Edits to a minibinder against 5-formyltetrahydrofolate cyclo-ligase

The target was 5-formyltetrahydrofolate cyclo-ligase from Pirellulaceae.

Target sequence: MGRAGRTLPGSVRTGCIGRIVDKNQLRRLARQARQSQQERDRLSEAICARLHDLEAFRQARRVLWYVGARDEVATRAAITSSLTADQSVAVPYCVGDDLRLFDLQSTDELVRGAFGIEEPAEQLRVDSDRNVTPEQVDFVIVPGLAFDLAGGRLGYGRGYYDRTLERLREGTLRVALAFECQIFDRVPMEPHDIRMDLILTERQAIDCR

Starting binder: SKEELYKELVEINEKVFEELLPSATPEEKDKVDEFIDLMRYSTEGGFTTDEIEEMLDYLREVERKR

Modelled complex:
């Protein structure tokens, strides 16, 4: 009976997870949970439908999207919908230690690199008119490995998103897309780690504000 | 050069792990996923030469054991 709930009692679940609180151990657990869950495409569709129901998302003029790869929430169909709806869409690519933001005009502009990760084609990046700064973004869709109900986020370990999120205007929403299996009791957070405003899963919208 | 090393990293990953993933051990899968997480949104400019060489050395060893 308690097993069907997936949400464990505090002492048993919290005790085990509490003892494995360093970020690297939690990343390993989160990767394994995400790899084991089924129906990625169906669940991703439900998550993105919940996103489209947000008034703040529908009113956003420029949205920073990540392009979901492998076991991440699949975002390509939703990006195409944003482009069709005349939202401005930004996608990231890396330069050194930072994310650069690219004004995407068609998903055909994405090229596949290592591990199926897609980025804007290099030859398009030289056009300074395609450059987007974090200050120009109204709404940010944020990836991560693990999240908690207070908006804690465990990222991929390089701090790319945390540094980008620090540069957002006040009032820009930070919204995570996550599977339920990526929701943990507690994510260890350091002072510079940026919290999410909202987390959307296939089952719920979590308001972390 | 770092650019050449990064290109090699992309090629070995596409060949080895997309074709051999079902036979990879749990430890190998976890390590590859760690590399993917580190490479998220990365070009060669996001890594040092030493980091790229470390990843290549691991993937070459996985390929060699097959």

All structures and changes in binding described here were predicted by computer, and none was measured experimentally.

1. N13L, in the binder's first helix, was predicted to be strongly advantageous. The starting design could not be placed reliably on the target, whereas the variant docked with L13 against target F115. Replacing a polar amide with leucine probably gave this aromatic loop residue a hydrophobic partner. The variant became the parent.

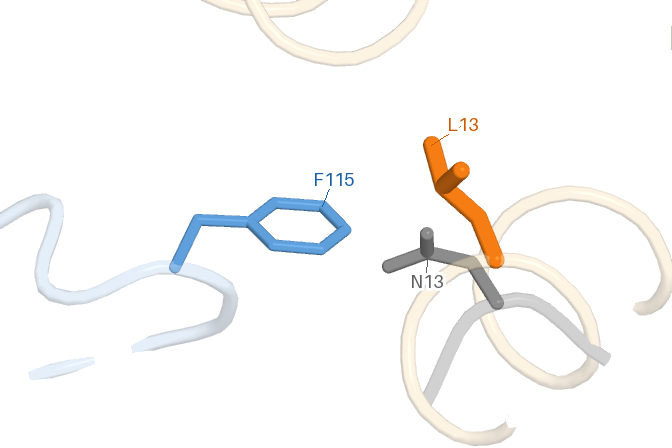
N13L beside target F115, with the old binder laid onto the new pose; old side chains are gray, new ones orange and target residues blue. Each close-up shows one of several predicted models, with close polar atoms joined by dashes; the description keeps to bonds found in a majority of the models.

2. L38F/G46I was predicted to be severely damaging, and the parent was kept. L38 in the second helix had rested against target R158, and the backbone of loop residue G46 had hydrogen-bonded to the same arginine. The variant had no dependable binding mode. Added bulk or lost glycine flexibility may have disturbed this region, but the edits could not be separated.

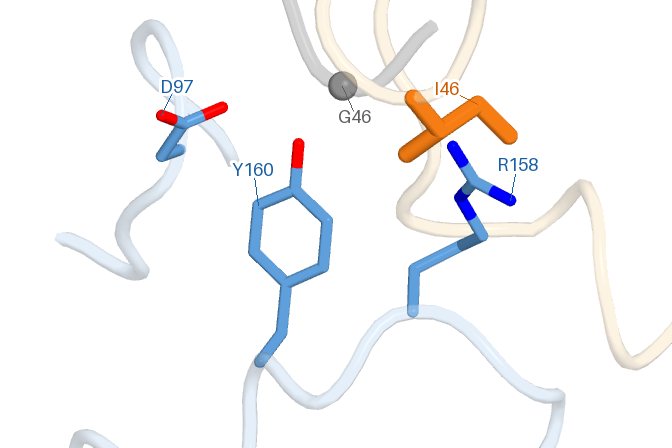
G46I near target D97, R158 and Y160, with the variant laid onto the parent's pose.

3. E14D was predicted to be tolerated, with no clear change from the parent. The shorter acid in the first helix still lay against target A114 and F115 and added a hydrogen bond to the F115 backbone. Binder M39 also reached F115, while binder R40 stopped packing against target E72. These shifts apparently balanced out, and the edit was not retained.

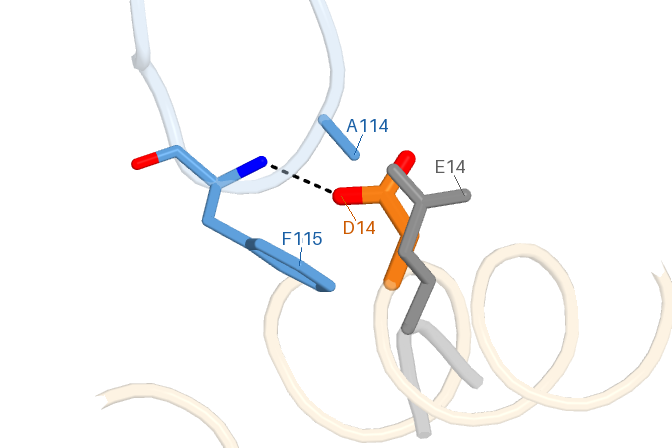
E14D with target A114 and F115.

4. For E14F/D37L/Y41L, the predicted effect was heavily damaging. In the parent, E14 had touched target A114 and F115, and D37 in the second helix had formed salt bridges with target R31 and R70. Loop residue Y41 had sat among target C94, L99, P143, Y156, Y160 and Y161. Losing the charge pairing or the aromatic ring could explain why the variant no longer docked convincingly. It was discarded.

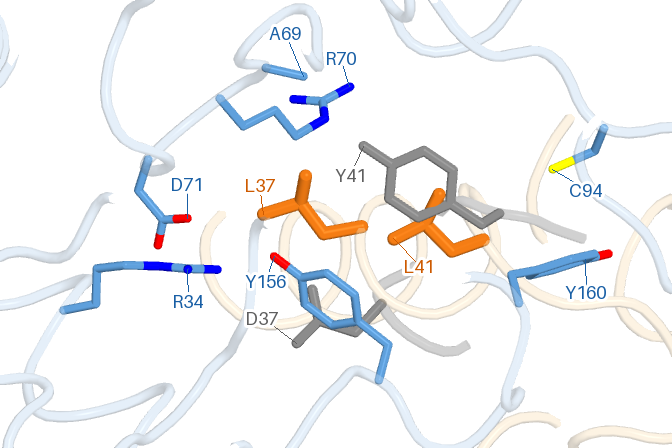
Y41L and D37L amid target R34, A69, R70, D71, C94, Y156 and Y160.

5. E51V on its own was predicted to be highly damaging and was dropped. E51, in the binder's third helix, had made a salt bridge with target R158. Valine cannot pair with that charge and is also less suited to a helix, either of which might account for the loss of a well-defined complex.

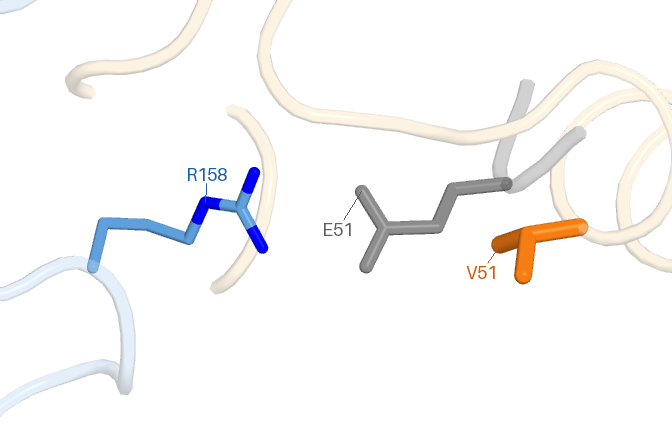
E51V and target R158.

6. D37N/R40E/Y41F was also predicted to be strongly damaging, leaving the parent unchanged. R40, in the second helix, had formed a salt bridge with target E72, hydrogen-bonded to the backbone of target V67 and lain against target I117 and Y156. The variant reversed that charge, neutralized the acid facing target R31 and R70, and removed the hydroxyl from binder Y41. No reliable pose remained. Disrupted charge pairing was a plausible cause, though no edit was isolated.

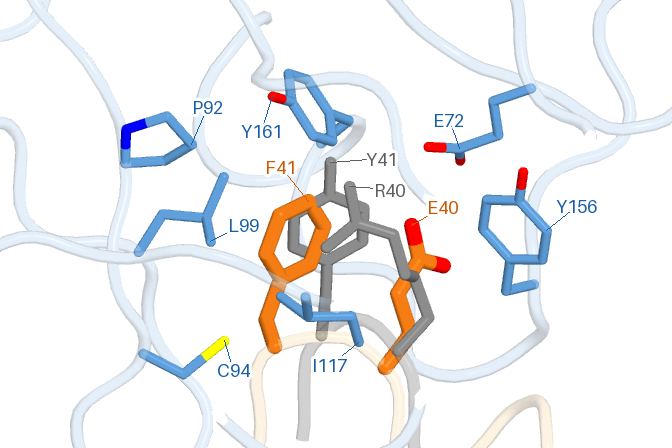
Y41F and R40E with target E72, P92, C94, L99, I117, Y156 and Y161.

7. E51I was predicted to be severely damaging and was not kept. Like valine, isoleucine removed the carboxylate that had paired with target R158, and the binder's placement again became uncertain. The two results suggested that a branched hydrophobic side chain could not stand in for this acid.

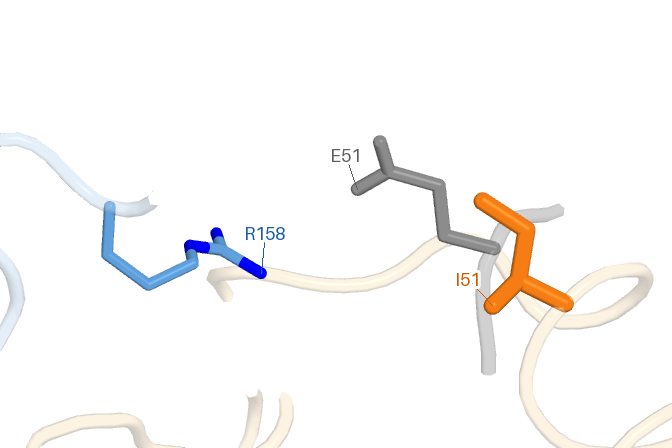
E51I and target R158.

8. With R40N/F47W came a large effect, predicted to be damaging. Asparagine lacked the length and charge with which R40 had reached target V67 and E72. Tryptophan enlarged a binder loop residue that had leaned on target R158. Either change could have cost the variant its defined pose, and the parent stayed.

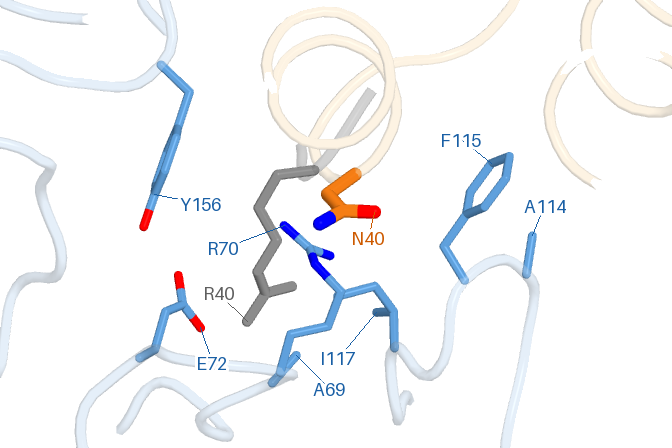
R40N near target A69, R70, E72, A114, F115, I117 and Y156.

9. L38D was predicted to be very damaging and was set aside. Although L38 had lain against the positively charged target R158, an acid in its place left no credible complex. The position may have needed leucine's nonpolar shape, against the arginine or within the binder's own fold, more than an opposite charge.

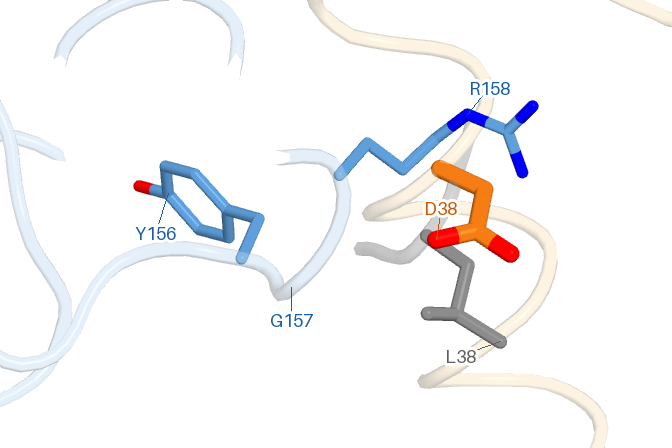
L38D beside target Y156, G157 and R158.

10. E14Y was predicted to be damaging, though less drastically so. Tyrosine stayed against target F115 but lost A114, and binder F17 also moved onto F115. Farther away, binder R40 lost its packing against target E72 and Y156, and binder Y41 lost target P143. The larger ring may have shifted the binder at the expense of these contacts. The parent was retained.

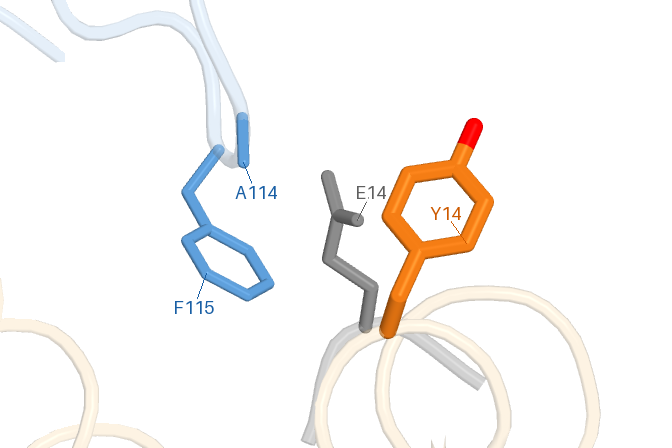
E14Y with target A114 and F115.

11. E14D/Y41W was predicted to be advantageous. D14 kept the contacts with target A114 and F115. W41 still met target P143, Y156 and Y161, but exchanged C94, L99 and Y160 for Y66 and P92. Binder M39, S42 and T43 gained contacts with target F115, R158 and V95, respectively. Since E14D alone had made little difference, the tryptophan was the likelier source of the gain, perhaps because its broader ring better fitted this pocket of tyrosines and prolines. Both edits passed into the new parent.

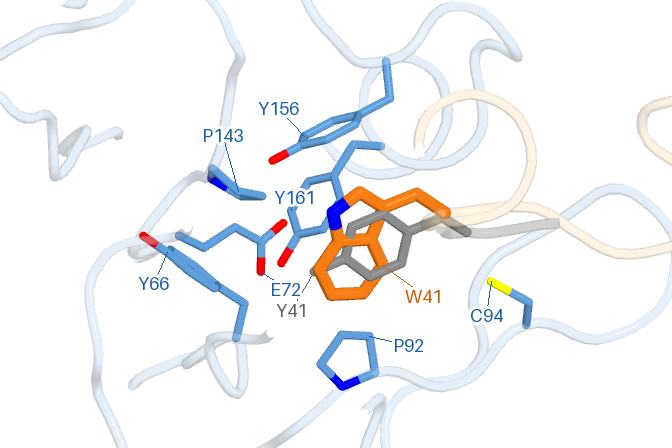
Y41W among target Y66, E72, P92, C94, P143, Y156 and Y161.

12. The combination F17D/D30E/T43G was predicted to be advantageous and became the parent. In the first helix, F17 had only grazed target R70, whereas D17 formed a salt bridge with it. Binder D37 lost its own bridge to R70 and settled against target R31. In the second helix, D30 had paired with R31, but E30 merely brushed target R28 and Q32. G43 gave up threonine's packing against target C94, V95, G96 and Y160 while keeping the backbone hydrogen bond to Y160. The new charge pair or a more flexible loop may have helped, but no single edit could be credited.

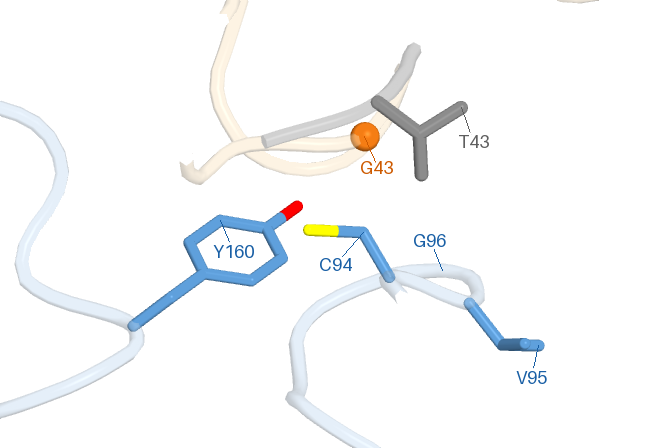
T43G alongside target C94, V95, G96 and Y160.

13. V10Y/D33H/E34Y was predicted to be heavily damaging and was rejected. D33, in the second helix, had hydrogen-bonded to target Q35 and formed a salt bridge with target R70. V10 had made only light contact with target A114 and F115, as had E34 with target R31. The variant could not be docked with any certainty, possibly because it removed acids near the target's arginines or crowded the interface with rings.

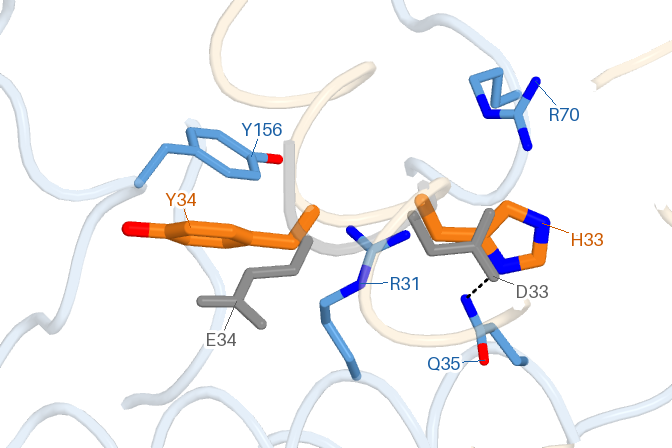
D33H and E34Y with target R31, Q35, R70 and Y156.

14. D37E was predicted to be tolerated, leaving modelled binding essentially unchanged. Glutamate preserved the salt bridge with target R31 and the packing against R31 and Y156, and it extended to target L145. The position seemed to accept either length of acid. The parent kept D37.

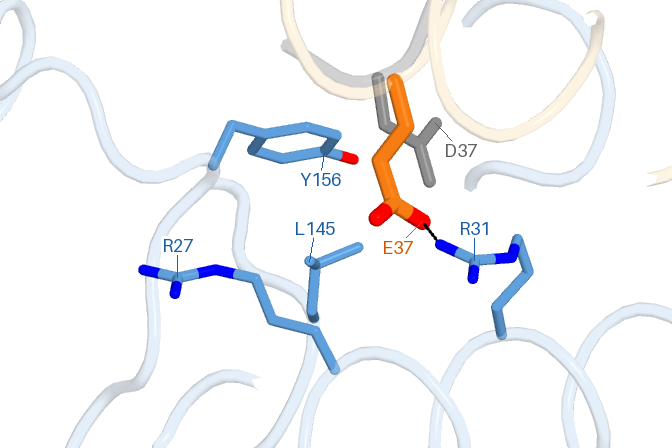
D37E near target R27, R31, L145 and Y156.

15. The small loop edit S42A was predicted to be damaging and was not carried forward. Alanine lay against target R158 and Y160 just as serine had. However, binder G43 lost its backbone hydrogen bond to Y160, and binder D37 and R40 lost packing against target R31 and E72, respectively. The serine hydroxyl may have helped hold the loop in shape.

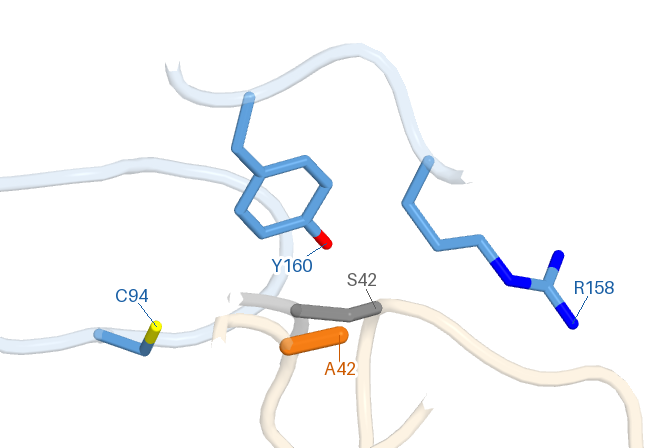
S42A with target C94, R158 and Y160.

16. L13W/G45Q/F47A was predicted to be strongly damaging, so the parent remained. W13 still met target F115, and binder L9 and V10 gained contacts with F115 and A114, respectively. Binder D14, however, lost both residues and its hydrogen bond to the F115 backbone, and binder D33 came close to the like-charged target D71. In the loop, Q45 hydrogen-bonded to the backbone of target G96 in place of glycine's backbone-to-backbone bond, and A47 retained little of phenylalanine's contact with target R158. A displaced first helix and a looser loop were both possible causes.

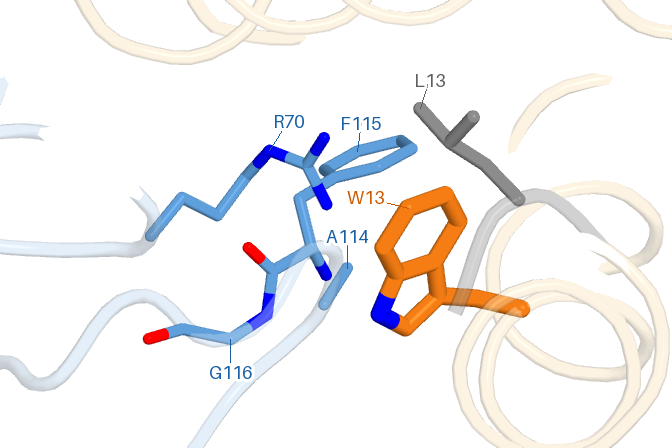
L13W near target R70, A114, F115 and G116, with the old binder laid onto the new pose.

17. L59A was predicted to be advantageous and was kept. Neither leucine nor alanine at this third-helix position made lasting contact with the target, and the only gain was binder V10 against target F115. The contacts did not readily explain the result, although an indirect change in helix packing was possible.

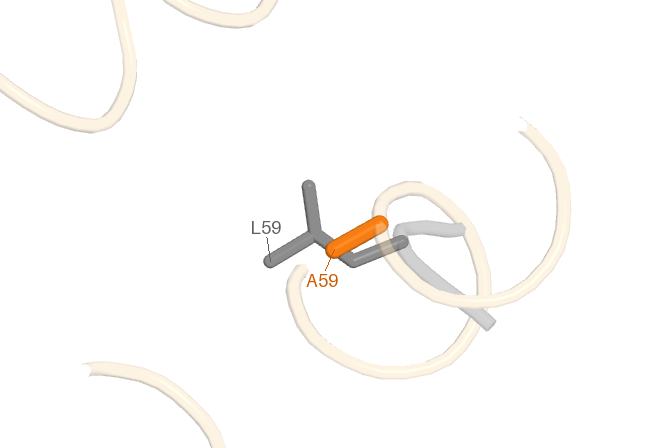
L59A, with no target residue close enough to be drawn.

Variant 17 was the best design overall, carrying N13L/E14D/F17D/D30E/Y41W/T43G/L59A. It had a confidently modelled interface and was predicted to bind far better than the starting design.

Final binder: SKEELYKELVEILDKVDEELLPSATPEEKEKVDEFIDLMRWSGEGGFTTDEIEEMLDYAREVERKR

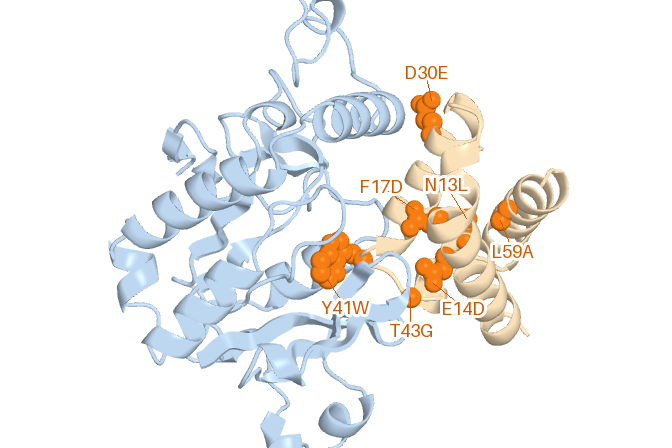
The whole final complex, with the target pale blue, the binder pale orange and side chains that differ from the start as orange spheres.

The predictions favored a hydrophobic patch around target F115, made by binder L13 with V10, I36 and M39. Beside it, position 14 accepted either acid but fared worse as tyrosine. They also favored a large aromatic at binder position 41, where tryptophan lay among target Y66, P92, P143, Y156 and Y161.

Around these contacts, the best design matched the target's charges. Binder D17 and D33 paired with target R70, an acid at binder position 37 with target R31, binder E51 with target R158, and binder R40 with target E72. Its loop presented S42 and F47 to target R158, while the backbones of G43 and G46 hydrogen-bonded to target Y160 and, for G46, to R158 as well.

Single edits argued against branched hydrophobic residues at binder position 51, aspartate at 38 and alanine at 42. The predictions also disfavored removing the charges at 33, 37 or 40, enlarging L13, replacing G45 or G46, and resizing F47, although those changes were seen only in combinations and their individual costs remained uncertain.